Nanobody swaps against a periplasmic mercury transport protein

A histidine sits on a strand of the target, the periplasmic component of the mercuric transport protein from Thioalkalivibrio. Around it are valines, charged side chains and an adjacent helix, and a 123-residue nanobody lies across this surface. All structures and effects here come from computer modelling, and none has been confirmed by experiment.

Target sequence: MKALTAACLLLLSLLMPAQATEVREVTLEVRGMVCPACPPNVVNALESVEGVTHVAVKLRERLVIVRFDASRTDVEALMQATDDAGYPSSLKE

Starting nanobody: QVQLVETGGGLVQAGGSLRLSCAASGSTSSILSYGWFRQAPGKEREFVATITVNGDRTYYADSVKGRFTISRDNGKNMVYLQMHSLKPEDTAIYYCAASEDYLPRDAEDYNYWGQGTQVTVSS

The two are predicted to dock like this:
Amino acid sequence: MKALTAACLLLLSLLMPAQATEVREVTLEVRGMVCPACPPNVVNALESVEGVTHVAVKLRERLVIVRFDASRTDVEALMQATDDAGYPSSLKE
Amino acid sequence: QVQLVETGGGLVQAGGSLRLSCAASGSTSSILSYGWFRQAPGKEREFVATITVNGDRTYYADSVKGRFTISRDNGKNMVYLQMHSLKPEDTAIYYCAASEDYLPRDAEDYNYWGQGTQVTVSS
């Protein structure tokens, strides 16, 4: 009786819940992104951040829309990545 | 101006495959991305997939990831959507679109649209 219940409880404790993802989207302003060849460089930098799933660029508005898993990264890491690539950015509301 | 013409729609059984084609013509020099959208009756136009003009990046809606493939033929100004494992919920009018923006997911960011091609998936 106790051995069977202990084995069931041990099996239940091995059934860990799936890890939650926290998908968020932010818009960064990148004033230095002034050319048609600029978007790939900014996108490469952001895609190198663990947790980023999609990057879109509105070139004429100099906006970058980043979709990411907020449990794995945050806006500060995204802005640091663009800054390190030579494209300083600021968060747009 | 950019003109987009879709072909390849039709009736297919569930689990089947279909390939849509989009011919782009006109002044395409400012285009950075192409995309596919779809609209089922009574629903809003829904993003399906997008690809860069040089074909090096793609992005898919979650509902089609792993089943659909967007691609380009640079020499013929063609965009394709290869569809596999089709489901009745994939039934819609499929639209090809072109954008001066880079990999946009929102319909509002696409500047040019085709007339659409009907895809019907029967059970």

Numbering runs sequentially along each chain, without an antibody scheme. Every swap is in the nanobody, and each mutant is built on and compared with the running best, initially the starting design.

Tyr102Asp, in CDR3, is predicted to weaken binding greatly. The tyrosine rests against target Pro39, Pro40, Val43 and Val57, and its backbone hydrogen-bonds to that of Val57. With aspartate, the nanobody cannot be placed reliably. A charge is probably costly in this nonpolar patch, where it would shed water without finding a partner.

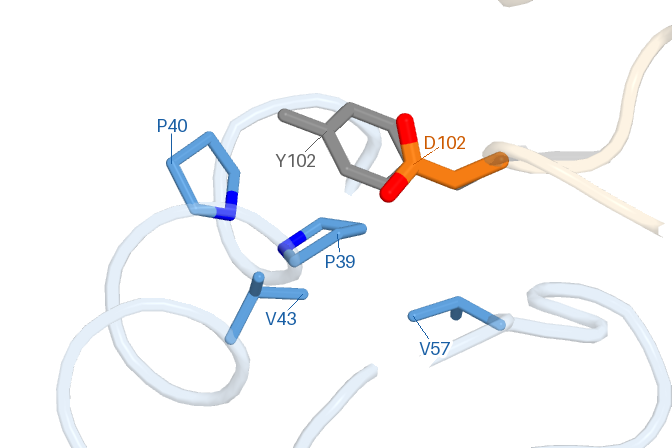
Tyr102Asp beside target Pro39, Pro40, Val43 and Val57, with the old side chain gray, the new one orange and target residues blue. Dashes in these pictures mark polar contacts in a single prediction; the text counts only contacts that most of the models share.

Leu103Phe, next along the loop, leaves computed binding about level. Both residues hydrogen-bond to target His54 through their backbone. The phenyl ring adds contact with that histidine, and binder Arg105 gains a hydrogen bond to it, but these additions bring no net benefit.

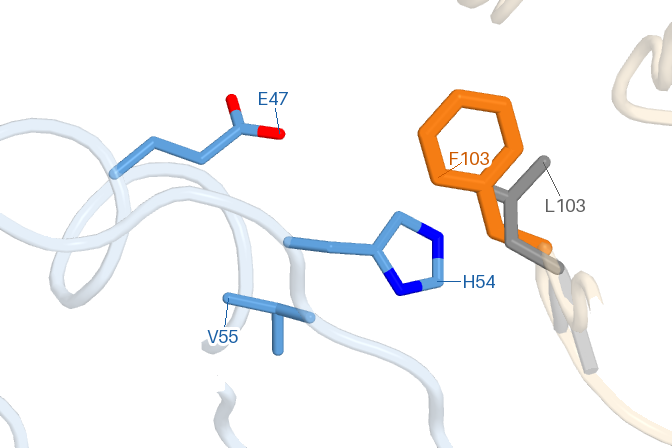
Leu103Phe with target Glu47, His54 and Val55.

With Tyr59Asp, in CDR2, computed binding goes down. The tyrosine lies against target His54 and hydrogen-bonds to target Arg67. Aspartate still touches His54 and hydrogen-bonds to it, but the Arg67 link goes, as does the salt bridge from binder Arg105 to target Glu25. A negative charge may be unwelcome on a face that carries glutamates of its own.

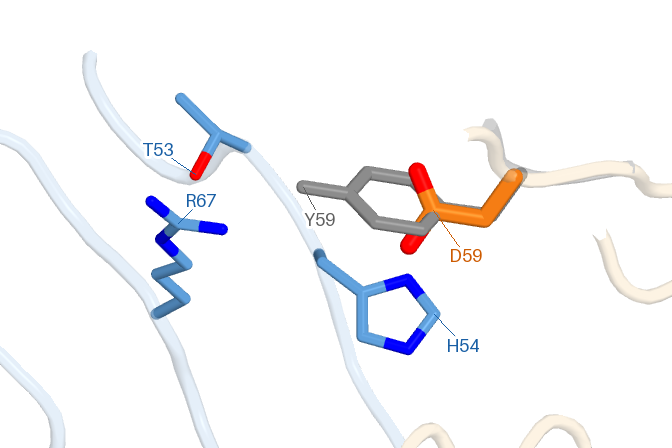
Tyr59Asp with target Thr53, His54 and Arg67.

Tyr59Ala makes little difference to predicted affinity. Alanine only grazes target His54, and the same links to target Arg67 and Glu25 disappear. Since they can go without a penalty, the aspartate's cost more likely comes from what it introduces than from what it removes.

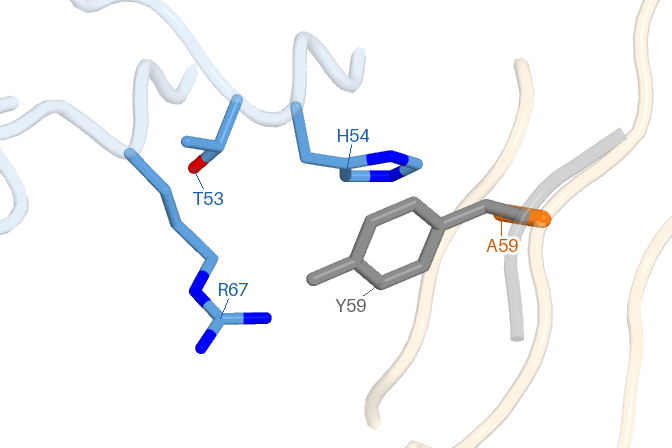
Tyr59Ala with target Thr53, His54 and Arg67.

Arg105His, in CDR3, is computed to be neutral. Arginine forms a salt bridge with target Glu25 and leans on target His54 and Arg67, close to the latter's positive charge. Histidine keeps both surface contacts and hydrogen-bonds to Glu25, while binder Asp101 no longer sits near target Glu61. Weaker attraction and reduced repulsion may cancel.

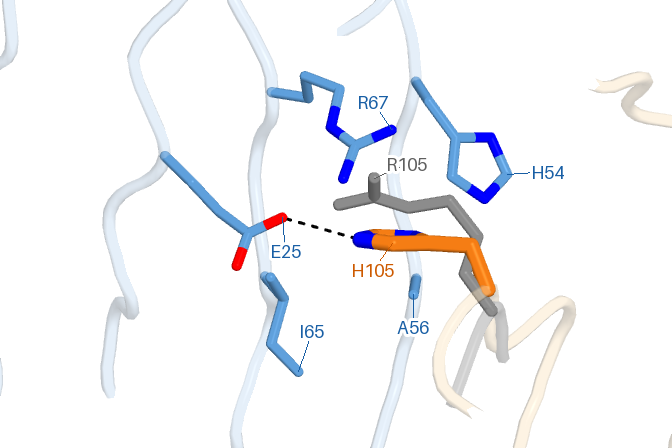
Arg105His among target Glu25, His54 and Arg67.

Predicted binding holds steady with Pro104Ile. This CDR3 proline just brushes target Ala56, whereas isoleucine reaches target Lys58. Any value in the new contact may be offset by losing proline's restraint on the loop.

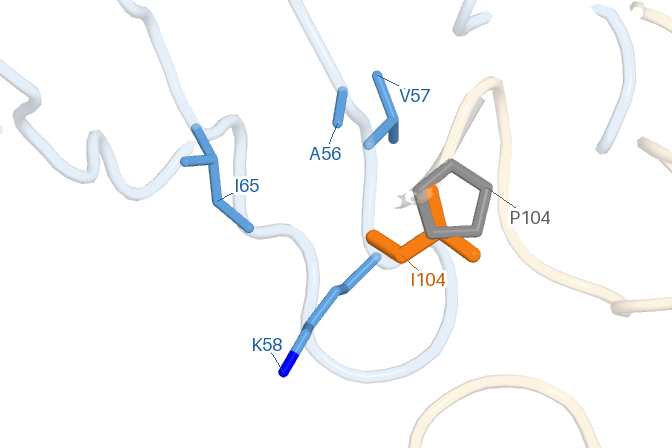
Pro104Ile near target Ala56, Val57 and Lys58.

Arg57Gly, in CDR2, is predicted to impair binding severely. The arginine engages the target helix, lying against Val43, hydrogen-bonding to Asn44 and forming a salt bridge with Glu47. Glycine has no side chain to do any of this, and the mutant has no dependable modelled position, suggesting that the arginine helps anchor the nanobody.

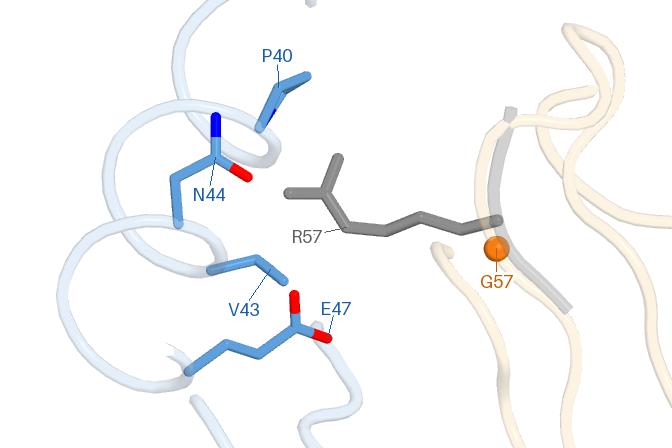
Arg57Gly facing target Val43, Asn44 and Glu47.

For Tyr59Phe, predicted affinity is essentially unchanged. The ring stays against target His54, while removing the hydroxyl removes the hydrogen bond to target Arg67. As with alanine, that bond appears dispensable.

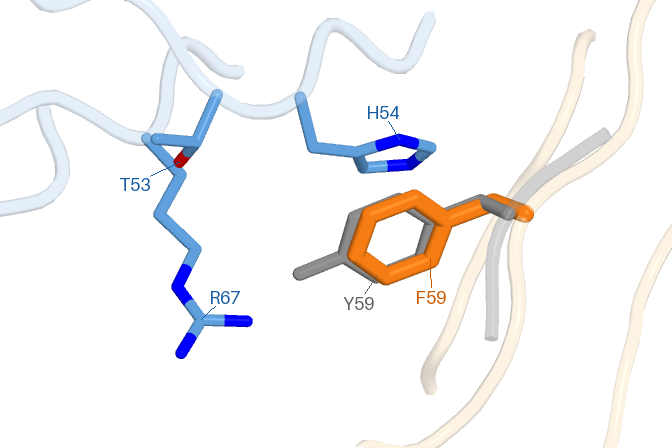
Tyr59Phe with target Thr53, His54 and Arg67.

Leu103Ala is predicted to strengthen binding, and this mutant becomes the running best. The backbone hydrogen bond to target His54 survives, and the differences lie elsewhere. Binder framework residue Phe47 now meets His54, binder Arg57 rests against target Glu47, and binder Tyr59 hydrogen-bonds to that glutamate. Binder Tyr102 leaves target Pro40, and binder Arg105 loses its salt bridge to target Glu25. The smaller side chain seems to let its neighbours settle into a better fit.

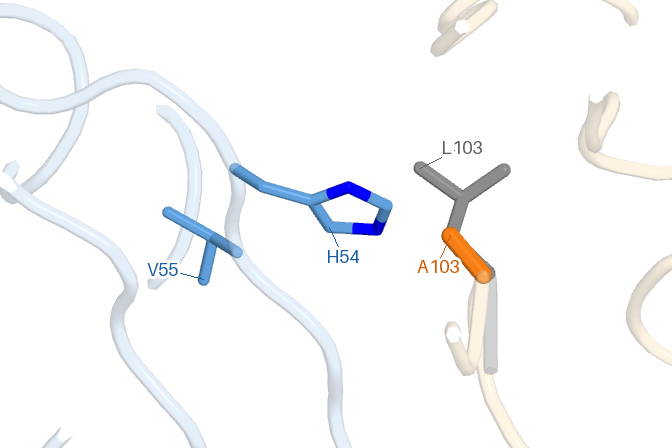
Leu103Ala beside target His54 and Val55.

On this new background, Asp101Asn in CDR3 sends computed binding sharply down. Aspartate lies against target Lys58, with the like-charged target Glu61 nearby. Asparagine keeps the lysine contact and removes the repulsion, so the contacts alone do not explain the loss. The carboxylate may matter through attraction to the lysine or by shaping the loop.

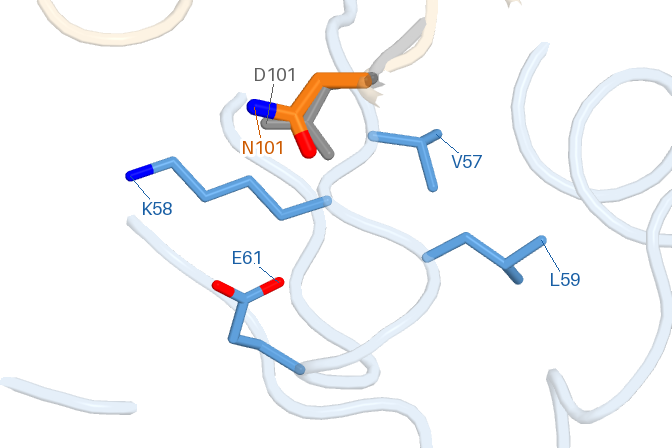
Asp101Asn near target Val57, Lys58, Leu59 and Glu61.

Asp56Gln has no clear effect on predicted binding. This CDR2 aspartate only skims target Pro40, and glutamine makes no consistent contact, as suits a position at the rim of the interface.

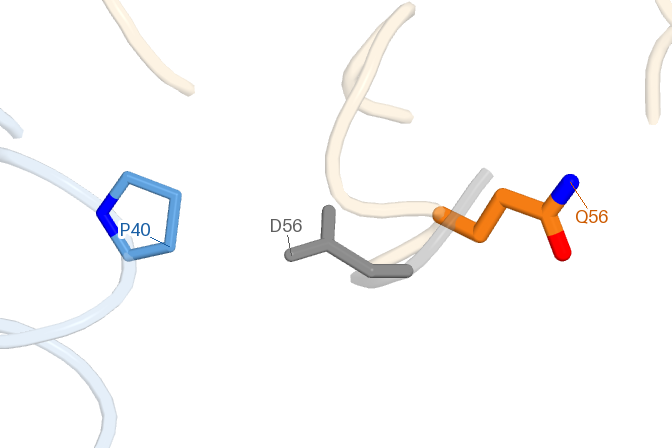
Asp56Gln near target Pro40.

Tyr59His is computed to be strongly unfavorable. In the running best, the tyrosine hydrogen-bonds to target Glu47 and the backbone of target Val55, and nestles against target Thr53 and His54. With histidine, no trustworthy arrangement of the complex emerges. The shorter, polar ring may be unable to reach those partners. The tolerated alanine and phenylalanine swaps precede Leu103Ala, so the tyrosine may have grown in importance with its new contacts.

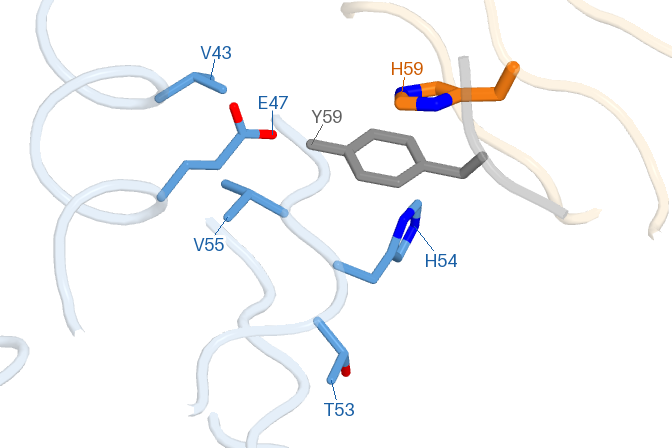
Tyr59His among target Glu47, Thr53, His54 and Val55.

With Tyr102Ile, predicted affinity is much higher, and the swap joins Leu103Ala in the running best. Isoleucine gives up the tyrosine's contacts with target Pro39 and Val43, but keeps both the side-chain contact and the backbone pairing with target Val57. Binder Asp101 gains a hydrogen bond to the backbone of target Leu59, and binder Asp106 is no longer close to the like charge of target Glu25. Unlike aspartate, isoleucine is nonpolar, and its compact, beta-branched shape plausibly helps the loop lie along the target strand.

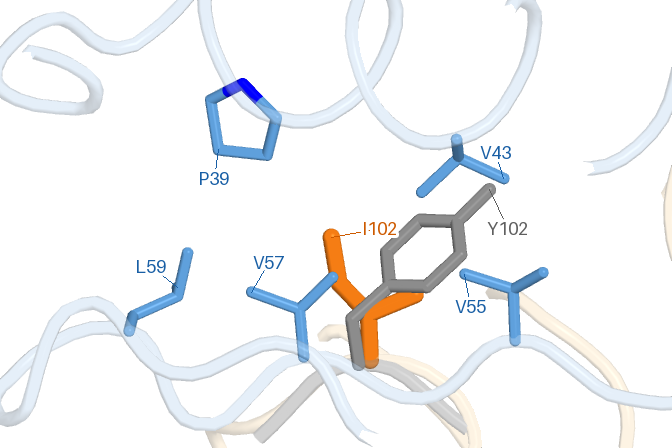
Tyr102Ile with target Pro39, Val43, Val57 and Leu59.

Arg57Gly, repeated on this background, makes computed binding go down. The arginine's links to target Val43, Asn44 and Glu47 vanish, and binder Tyr59 no longer leans against Glu47. The loss is smaller than before, perhaps because the altered CDR3 holds the nanobody in place better.

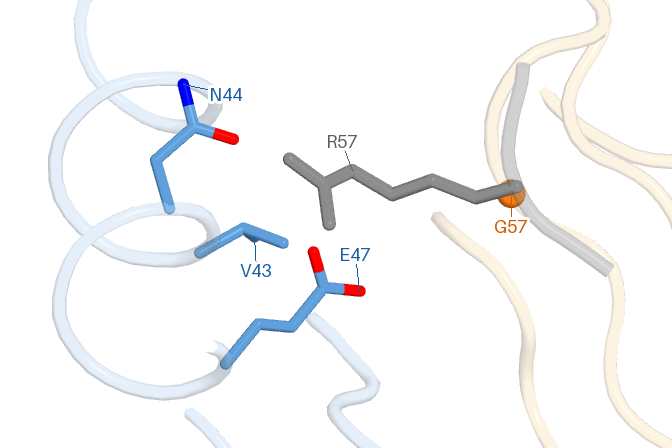
Arg57Gly opposite target Val43, Asn44 and Glu47.

Ala107Ser leaves predicted affinity where it is. Neither side chain at this CDR3 position makes lasting contact with the target, so the added hydroxyl has no partner there.

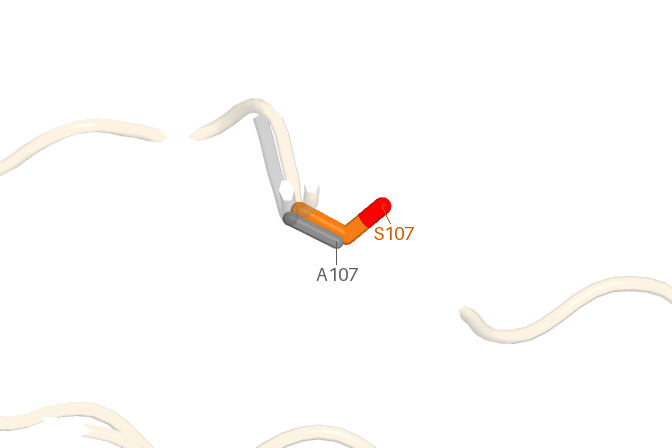
Ala107Ser, with no target residue close enough to be drawn.

Computed binding is also little changed by Glu100Gln. This CDR3 glutamate lightly touches target Leu59 and Arg60, and glutamine brushes only Leu59. With no salt bridge to the arginine to lose, the charge seems to contribute little.

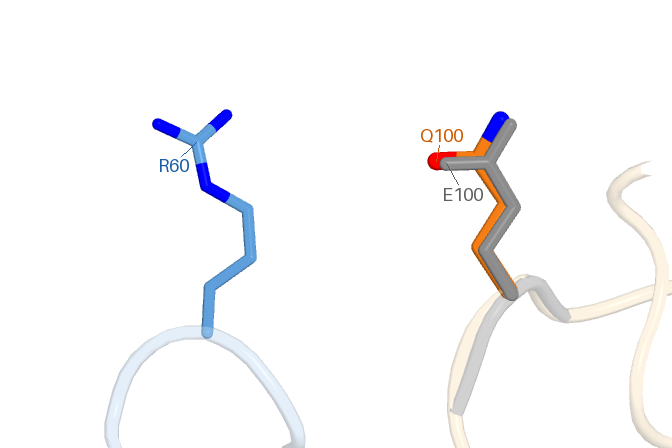
Glu100Gln near target Arg60.

Arg57Tyr is predicted to weaken binding drastically. The arginine reaches target Val43, Asn44 and Glu47, whereas the tyrosine mutant cannot be positioned with any certainty. Like glycine, tyrosine offers no positive charge to Glu47. It fares worse than glycine on the same background, so its stiff ring may also crowd the helix.

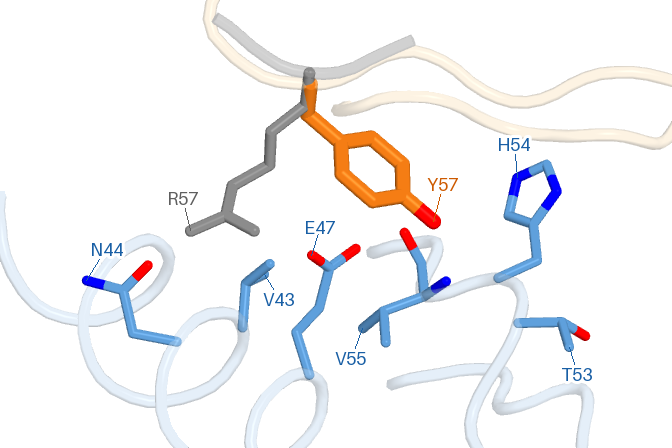
Arg57Tyr laid onto the earlier design's pose, with target Val43, Asn44, Glu47 and His54.

For Asp101Trp, predicted affinity is far lower. The aspartate now touches target Val57 and Lys58 and hydrogen-bonds to the backbone of target Leu59. Tryptophan retains only the lysine contact. Binder Ile102 gains contact with target Pro39, but binder framework residue Asp62 loses its salt bridge to target Arg67. The bulky indole cannot accept a backbone hydrogen bond as a carboxylate does, and it may shift the nanobody.

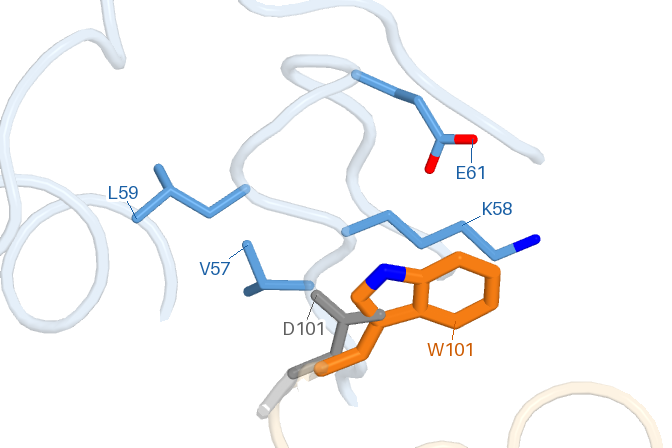
Asp101Trp with target Val57, Lys58, Leu59 and Glu61.

Asp101Ser is likewise computed to be highly unfavorable. Serine scarcely reaches target Val57 and Lys58 and lacks the bond to target Leu59. Binder Ile102 again meets target Pro39, binder Asp106 returns to the vicinity of target Glu25, and binder Tyr59 stops resting on target Glu47. Small, similar-sized and large replacements all fare badly, which points to the missing carboxylate as their shared problem.

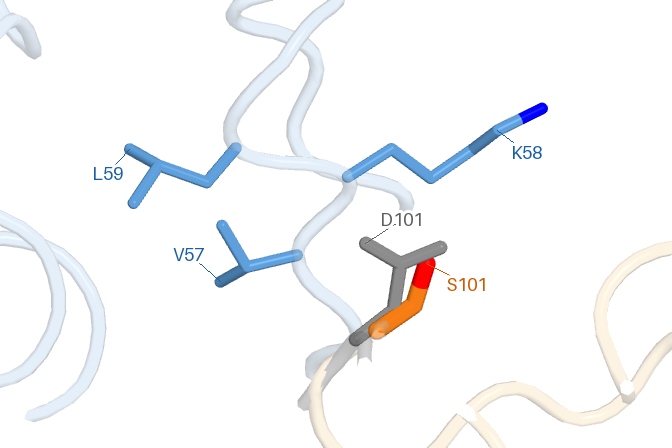
Asp101Ser with target Val57, Lys58 and Leu59.

The best design overall carries Tyr102Ile and Leu103Ala. Its predicted binding is far stronger than that of the starting nanobody, and its interface is modelled with confidence.

Final nanobody: QVQLVETGGGLVQAGGSLRLSCAASGSTSSILSYGWFRQAPGKEREFVATITVNGDRTYYADSVKGRFTISRDNGKNMVYLQMHSLKPEDTAIYYCAASEDIAPRDAEDYNYWGQGTQVTVSS

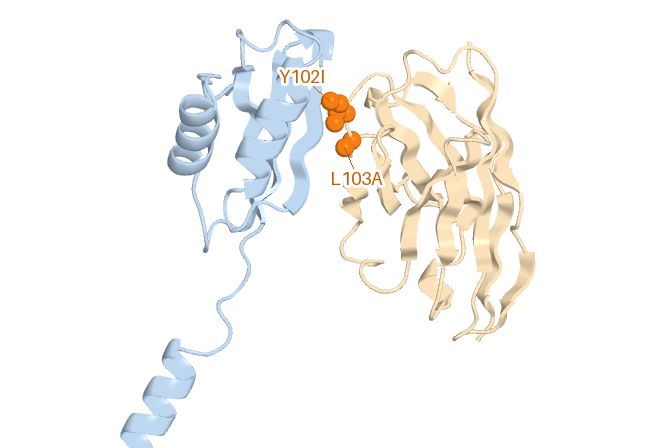
The final complex, with the target pale blue, the binder pale orange and the side chains changed from the start as orange spheres.

The predictions favor a CDR3 that follows the target strand from His54 to Leu59, held largely by hydrogen bonds involving the backbone. At binder position 101 they favor aspartate, beside target Lys58 and bonded to the backbone of target Leu59. Position 102 does best with a compact, branched hydrophobic residue against target Val57, and position 103 with a small one whose backbone bonds to target His54. In CDR2 they favor arginine at 57 for target Asn44 and Glu47, and keeping tyrosine at 59 between target Glu47 and His54.

In the final model, binder Leu32 against target Leu59, binder Phe47 against target His54, and salt bridges from binder Asp62 and Asp109 to target Arg67 and Lys58 complete the interface, though none is tested by a swap. Binder positions 56, 100, 104, 105 and 107 each tolerate the one swap tried. The predictions argue against replacing binder Asp101 or Arg57, putting aspartate at 102, or putting aspartate or histidine at 59. They also suggest that side-chain contacts can be worth giving up when a smaller residue lets the rest of the interface fit better.